The target is a STAS domain-containing protein from Blastopirellula, possibly a single domain of it: MNLETENQPLEVVLSVTGKTFINGVEALLDAHLRRLCSQERCARSVRIVAGEECRFDHVAEIFRVCRHWGVADISLAS

The starting binder is an antibody Fv: VH: EVQLVESGGGLVQPGGSLRLSCAASGFTFSNSYIHWVRQAPGKGLEWVAYIYPKDGSTSYADSVKGRFTISADTSKNTAYLQMNSLRAEDTAVYYCARPRNFPGSGLRGGFEYWGQGTLVTVSS VL: DIQMTQSPSSLSASVGDRVTITCRASQSVGDDVAWYQQKPGKAPKLLIYSSFVRISGVPSRFSGSRSGTDFTLTISSLQPEDFATYYCQQFYDSSGWTFGQGTKVEIK

Predicted complex (target, then binder):
């Protein structure tokens, strides 16, 4: 990852089965953010891609994880 | 593309009746909560009613209970708001709106999609 | 019913200012609050979903936050296109989707 990609939002794609994908690879969002962020705050923006076919409880879990790691800029796309 | 188009607004006398339509396209109508929200001239937003067309579940704001009836025709992808016993305070632009639908969200969700609105004027 | 008390009712600010609008819920609503922008003659536009989650396509200068029953919409650097009326809305209680009374933002 070069310096330019570190300034872009972390794109998290949610599948209809509740799996999360980061850069096309299945990854657990909590574990990924633990490696990227301090527990006090996270400077990285997160962009969540979730179509309307995704279950609400899976979307809500992504929101909870982002709040837990102090992600200040969270956006939702389809 | 999700679209909601209201129609049926107009001028009506107090005590009169009017039926509004919300024609929907670009999504699965039967699985979507369809809401009516109104706005009196120069005033804020007020939720009016919803319907879930798949099972016919409805709810109404206290200000309209007993006077307004929301319904849906899934064969036409259209929701209706039948307004009876109209009063001057019902004068407003009426919007239909739909939340972003995630399975399992139920009634939770902000209104992501709105129609253009249709004006209802209740005046002698 | 859950009341959403929005403040201020209006404000004037200069381009580049940080603007803060507050809503207080009369009881706990979790994160079940949305924020809308409305320009004259237009339908409301959803900005913030679930108190702190921005809708994609909305400029990043818009953000939302919650502290208990207090909800805040912040515009970090006000732009000319941001003058509008802003509404909060709770969607926690199925007996009503109560809106705040609105905040009109005027550019000096």
């Amino acid at each position: 990852m070069n310096l330019e990609t570190e300034n872009q939002p972390l794109e998290v794609v949610l599948s209809v089965t509740g799996k999360t994908f980061i850069n096309g690879v299945e990854a657990l969002l909590d574990a990924h953010l633990r490696r990227l962020c301090s527990q006090e705050r996270c400077a990285r923006s997160v962009r969540i891609v979730a179509g309307e076919e995704c279950r609400f409880d899976h979307v809500a879990e992504i929101f909870r994880v982002c709040r837990h790691w102090g992600v200040a800029d969270i956006s939702l796309a389809s | 593309e999700v679209q909601l188009v209201e129609s049926g607004g107009g001028l009506v006398q107090p005590g009169g009746s009017l039926r509004l339509s919300c024609a929907a396209s670009g999504f699965t109508f039967s699985n979507s909560y369809i809401h009516w929200v109104r706005q009196a001239p120069g005033k804020g937003l007020e939720w009016v009613a919803y319907i879930y067309p798949k099972d016919g579940s409805t709810s109404y704001a206290d200000s309209v209970k007993g006077r307004f009836t929301i319904s849906a025709d899934t064969s036409k992808n259209t929701a209706y708001l039948q307004m009876n016993s109209l009063r001057a305070e019902d004068t407003a632009v009426y919007y239909c709106a739909r939340p972003r639908n995630f399975p399992g969200s139920g009634l939770r969700g902000g209104f992501e999609y709105w129609g253009q609105g249709t004006l209802v004027t209740v005046s002698s | 019913d859950i009341q959403m008390t929005q403040s201020p009712s209006s404000l004037s600010a200069s381009v580049g200012d940080r603007v803060t609008i507050t809503c207080r819920a009369s009881q706990s609503v979790g994160d079940d609050v949305a924020w809308y922008q409305q320009k004259p003659g237009k339908a409301p536009k959803l900005l913030i979903y679930s108190s702190f989650v921005r809708i994609s396509g909305v400029p990043s200068r818009f953000s939302g936050s919650r502290s208990g029953t207090d909800f805040t919409l912040t515009i970090s650097s006000l732009q000319p296109e941001d003058f509008a009326t802003y509404y909060c809305q709770q969607f926690y209680d199925s007996s009503g989707w109560t809106f705040g009374q609105g905040t009109k933002v005027e550019i000096k």

The site combines a hydrophobic patch (target Phe56, Val59, Phe63 and Leu76), a loop running from Gly51 to Arg55, and a strand from Asp73 to Ala77, with Arg67 on a helix nearby. Heavy CDR-H3 meets the loop and the patch, while light CDR-L2 lies along the strand. Antibody residues are marked heavy or light and numbered sequentially along each chain.

All structures and binding changes here are computed predictions, and none has been checked by measurement. Each candidate is built on, and compared with, the best design so far, called the baseline.

## Heavy 103 and light 54

Q: What happens with heavy Pro103 to Leu in CDR-H3 and light Arg54 to Leu in CDR-L2?

A: Predicted binding is sharply reduced, and the complex cannot be modelled reliably. In the baseline, heavy Pro103 rests against target Glu53 and Arg55, and light Arg54 forms a salt bridge with target Asp73. Leucine cannot supply that charge, a plausible cost, though either substitution could be responsible.

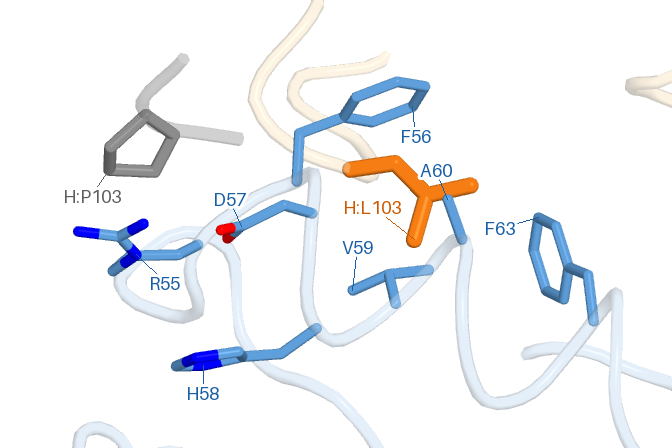
Heavy Pro103 to Leu, overlaid on the earlier pose near target Arg55 and Phe56, with the old side chain gray, the new one orange and target residues blue. These views use one predicted model apiece and draw its polar contacts as dashes; the text follows the consensus of the predictions, so the two can differ.

## Heavy 103 and light 52

Q: How about heavy Pro103 to Phe, with light Phe52 to Met in CDR-L2?

A: This candidate ranks lower, and its placement is uncertain. The light Phe52 ring lies against target Phe63, Arg67 and Ile74, and flexible methionine may fill that space less well. The new heavy-chain ring could also be at fault.

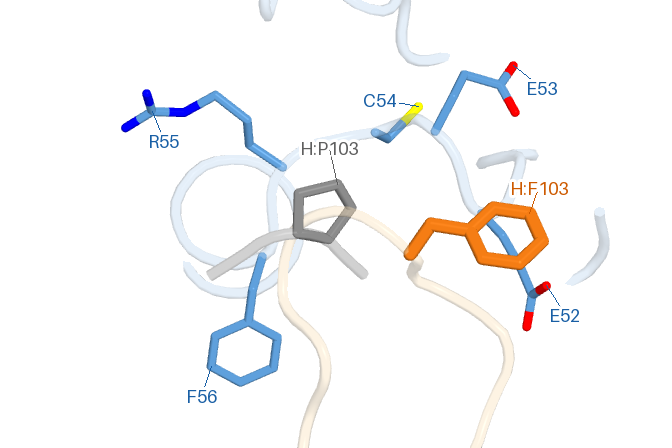
Heavy Pro103 to Phe, overlaid on the earlier pose beside target Glu52 through Phe56.

## Heavy 103

Q: What does heavy Pro103 to Ala do alone?

A: Predicted binding is improved, and this becomes the baseline. Heavy Ala103 keeps the backbone hydrogen bond with target Phe56 and adds one with Cys54. Proline has no backbone NH to donate, so alanine probably lets the two loops pair more fully. Heavy Phe102 also gains contact with target Gly51, and light Val53 with target Leu76.

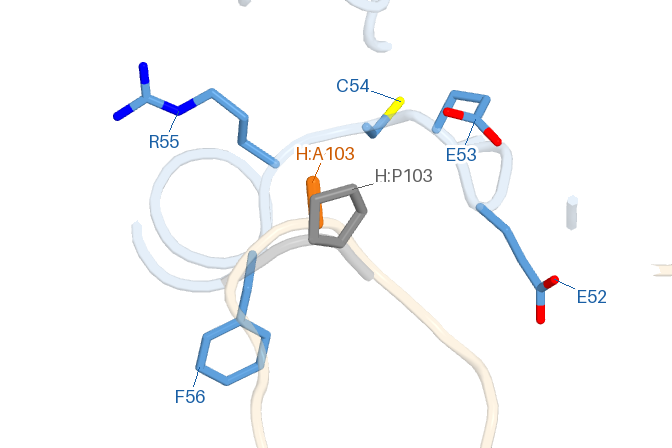
Heavy Pro103 to Ala beside target Glu53, Cys54, Arg55 and Phe56.

## Heavy 101 and 105

Q: What follows from heavy Asn101 to Lys and heavy Ser105 to Arg, both in CDR-H3?

A: The candidate ranks higher, so both carry forward. Heavy Lys101 lies against target Glu52, replacing asparagine's backbone hydrogen bond, and heavy Arg105 touches target Phe56 as serine did. Heavy Arg100 gains a hydrogen bond to the target Ala77 backbone, while heavy Arg108 leaves target Phe56. Positive charge may suit the acidic loop, and arginine can lie across an aromatic ring, but their contributions cannot be separated.

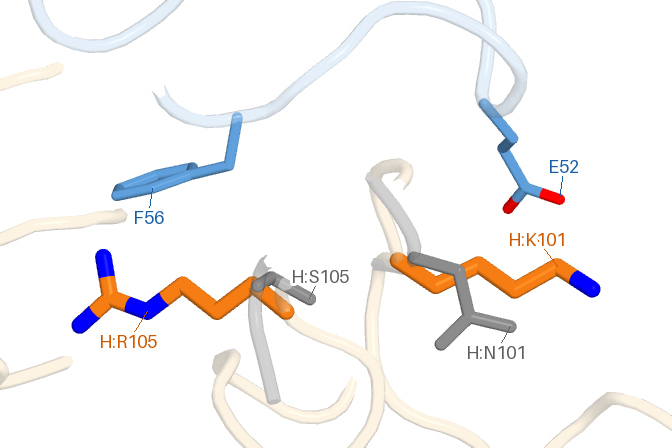
Heavy Asn101 to Lys and Ser105 to Arg, with target Glu52 and Phe56.

## Heavy 103 and 105

Q: What if heavy Ala103 to Pro is paired with heavy Arg105 to Tyr?

A: It ranks far lower. Heavy Pro103 keeps the backbone bond with target Phe56 but loses those alanine now makes with Glu52 and Cys54. Heavy Tyr105 still touches target Phe56, and heavy Phe102 loses target Ala50. Proline's missing NH is a likely cause, although tyrosine may contribute.

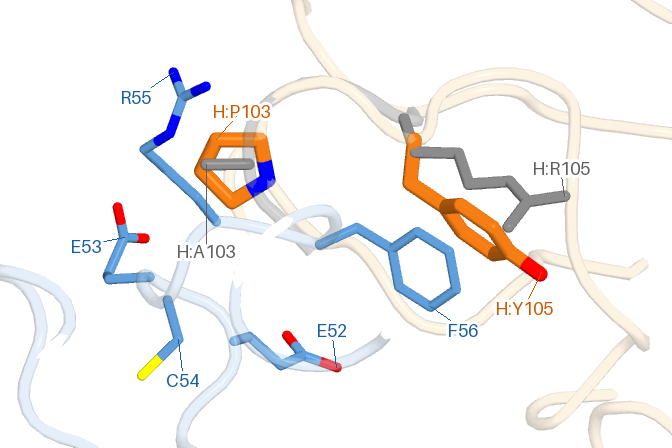
Heavy Ala103 to Pro and Arg105 to Tyr beside target Glu52 through Phe56.

## Heavy 105 and light 54

Q: How do heavy Arg105 to Leu and light Arg54 to Asn fare?

A: Predicted binding falls steeply, with no dependable structure. Leucine could in principle cover target Phe56, but asparagine is short and neutral and cannot recreate the salt bridge to target Asp73. Losing either arginine might explain the drop.

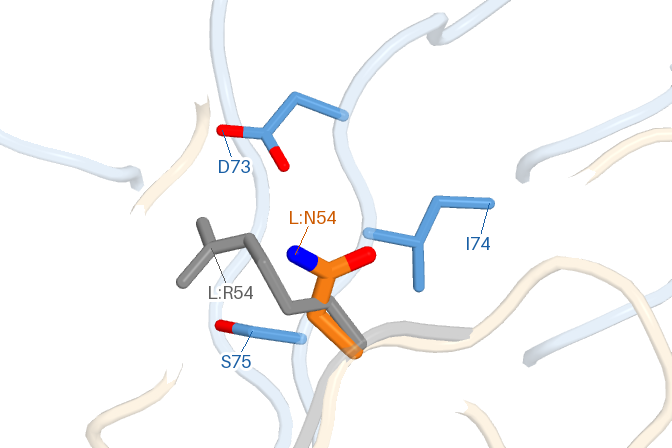
Light Arg54 to Asn, overlaid on the earlier pose near target Asp73, Ile74 and Ser75.

## Light 53 and 54

Q: What comes of light Val53 to Tyr and light Arg54 to Gly, neighbors in CDR-L2?

A: The pair ranks much lower, and the binding arrangement is unresolved. Light Val53 sits against target Phe63 and the strand, where tyrosine may be too bulky. Glycine removes the salt bridge and may loosen the backbone that bonds with target Ile74 and Leu76.

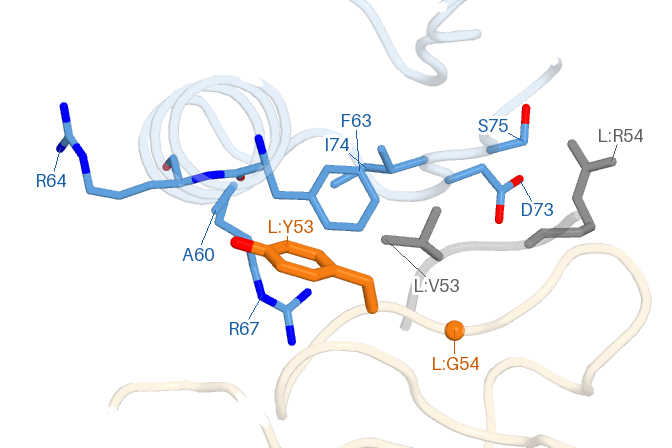
Light Val53 to Tyr and Arg54 to Gly, with target Phe63, Asp73, Ile74 and Ser75.

## Heavy 100 and 103

Q: What about heavy Arg100 to Leu and heavy Ala103 to Arg, within CDR-H3?

A: Predicted binding is improved, and both enter the baseline. Heavy Leu100 keeps a greasy contact with target Leu76 but gives up arginine's hydrogen bonds to Ala77 and Ser78. Heavy Arg103 retains backbone bonds with target Cys54 and Phe56 and adds contact with Glu53, whose acidity may suit it. Neither substitution can claim the gain alone.

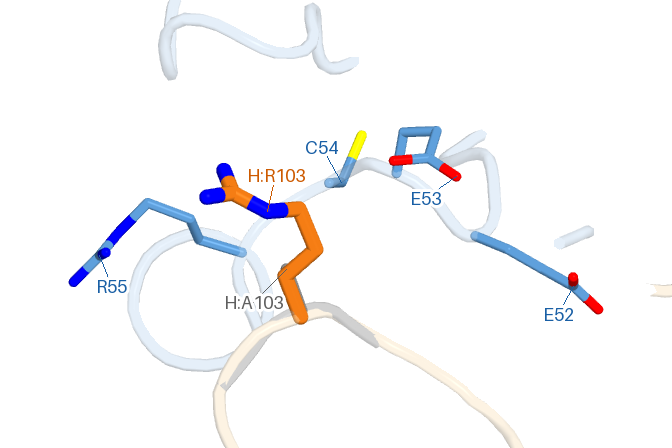
Heavy Ala103 to Arg beside target Glu52, Glu53, Cys54 and Arg55.

## Heavy 102 and light 54

Q: Where do heavy Phe102 to Ile, in CDR-H3, and light Arg54 to Leu leave the design?

A: It ranks far below the baseline, without a trustworthy pose. Heavy Phe102 nestles among target Ala50, Cys54, Phe56, Val59 and Leu76. Smaller, branched isoleucine probably fills that hollow poorly, but the salt bridge to target Asp73 is removed too.

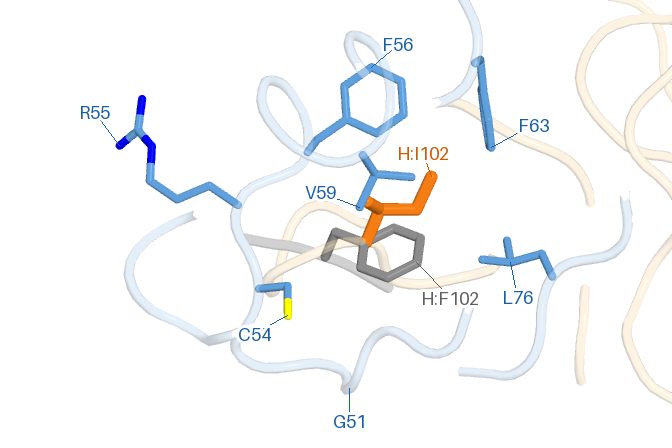
Heavy Phe102 to Ile, overlaid on the earlier pose among target Cys54, Phe56, Val59 and Leu76.

## Heavy 99 and 103

Q: What is the effect of heavy Pro99 to Ile and heavy Arg103 to Pro in CDR-H3?

A: Predicted binding is greatly reduced. Neither residue at heavy 99 keeps a steady hold on the target, though the swap could reshape the loop. Proline at heavy 103 again forfeits the backbone bond with target Cys54. Heavy Lys101 also loses target Glu52, and heavy Phe102 loses target Ala50 and Gly51, suggesting a poorer fit along the loop.

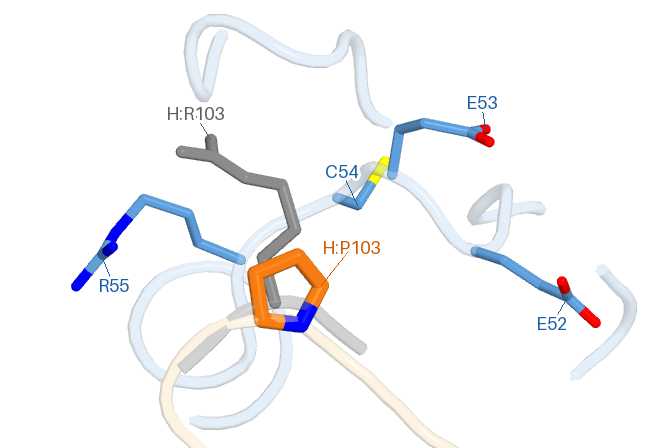
Heavy Arg103 to Pro beside target Glu52, Glu53, Cys54 and Arg55.

## Heavy 105 and light 31

Q: How does heavy Arg105 to Thr combine with light Asp31 to Ile in CDR-L1?

A: The combination ranks far lower, and its docking is unclear. Threonine has less reach than arginine toward target Phe56, and isoleucine cannot replace the salt bridge from light Asp31 to target Arg67. Either could matter.

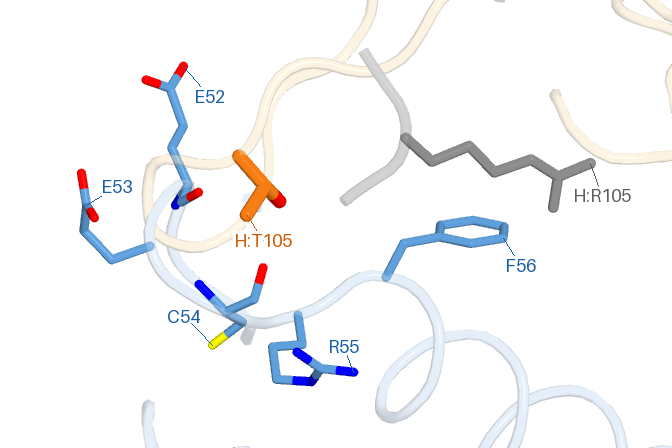
Heavy Arg105 to Thr, overlaid on the earlier pose near target Arg55 and Phe56.

## Heavy 112

Q: What does heavy Glu112 to Ala, near the end of CDR-H3, change?

A: It ranks higher and is kept. The glutamate only grazes target Ser78, and alanine makes no lasting contact. Yet heavy Lys101 gains a backbone hydrogen bond to target Glu52, and heavy Phe102 touches that residue too. Heavy Glu112 lies near target Glu52 in the starting design, so relief of charge repulsion is a reasonable inference.

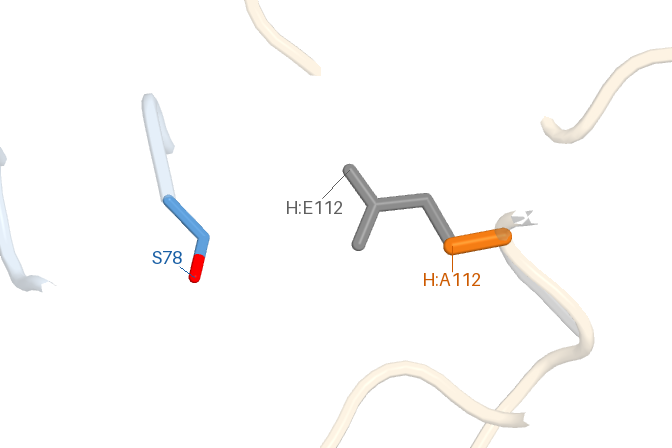
Heavy Glu112 to Ala, with target Ser78.

## Light 31

Q: What happens with light Asp31 to Arg by itself?

A: Predicted binding is strongly reduced. The salt bridge with target Arg67 disappears, and the new arginine finds no stable partner, perhaps because like charges repel. Heavy Lys101 and Phe102 lose their contacts with target Glu52, while heavy Leu107 meets target Phe56, suggesting that the whole antibody shifts.

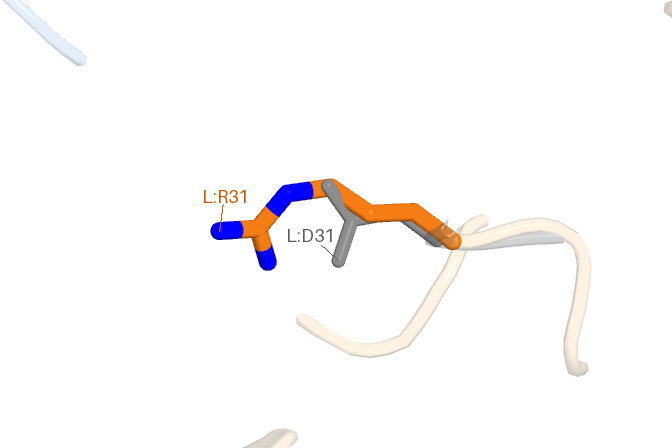
Light Asp31 to Arg, with the old binder overlaid on the new pose and no target residue close enough to draw.

## Heavy 101 and 102

Q: How does the design respond to heavy Lys101 to Ser and heavy Phe102 to Arg?

A: It ranks much lower, and no reliable complex emerges. Serine removes the positive charge beside target Glu52. Arginine would put a charge in the largely hydrophobic hollow that heavy Phe102 fills, probably costly, though this pair does not isolate it.

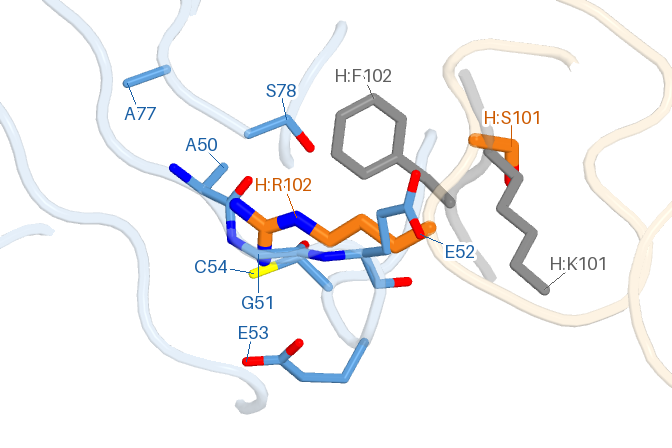
Heavy Lys101 to Ser and Phe102 to Arg, overlaid on the earlier pose near target Ala50, Glu52 and Cys54.

## Heavy 98 and 103

Q: What results from heavy Arg98 to Ser and heavy Arg103 to Gln in CDR-H3?

A: Predicted binding is reduced by a wide margin, and the pose is in doubt. Heavy Arg98 forms a salt bridge with target Glu52, and heavy Arg103 now hydrogen bonds to the backbone of target Val16 and Glu53. Glutamine keeps a backbone NH, but both substitutions strip positive charge from beside the acidic loop, which may explain the loss.

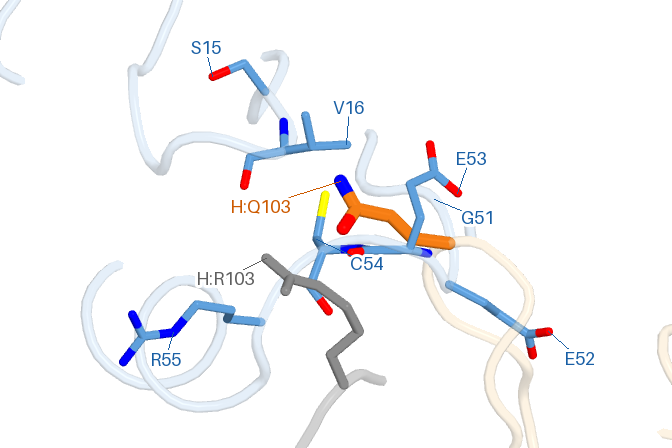
Heavy Arg103 to Gln, overlaid on the earlier pose near target Val16, Glu53 and Arg55.

## What this target wants

The best design overall carries heavy Arg100 to Leu, Asn101 to Lys, Pro103 to Arg, Ser105 to Arg and Glu112 to Ala, with the light chain unchanged. It ranks far higher than the start, and its interface is predicted with confidence.

Its sequence is: VH: EVQLVESGGGLVQPGGSLRLSCAASGFTFSNSYIHWVRQAPGKGLEWVAYIYPKDGSTSYADSVKGRFTISADTSKNTAYLQMNSLRAEDTAVYYCARPLKFRGRGLRGGFAYWGQGTLVTVSS VL: DIQMTQSPSSLSASVGDRVTITCRASQSVGDDVAWYQQKPGKAPKLLIYSSFVRISGVPSRFSGSRSGTDFTLTISSLQPEDFATYYCQQFYDSSGWTFGQGTKVEIK

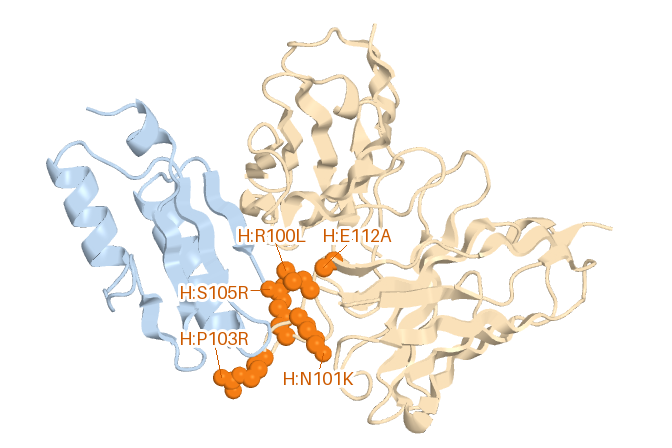
The whole final complex, with the target pale blue, the binder pale orange and side chains that differ from the start as orange spheres.

The predictions favor an aromatic anchor at heavy 102 in the hydrophobic patch, and positive side chains at heavy 98, 101 and 103 around target Glu52 and Glu53. Heavy Leu100 and Arg105 are compatible with this arrangement. On the light chain, they favor Phe52 and compact Val53 against target Phe63, Arg54 paired with target Asp73, and the CDR-L2 backbone bonded along the strand. These preferences rest on modelled contacts and paired substitutions, so individual shares remain uncertain.

The clearest evidence comes from single substitutions. These favor a free backbone NH at heavy 103, a small neutral residue at heavy 112, and an acid at light 31 facing target Arg67. For better predicted binding, avoid proline at heavy 103, glutamate at heavy 112 and arginine at light 31, and be wary of replacing light Arg54, since every candidate that does so ranks far lower.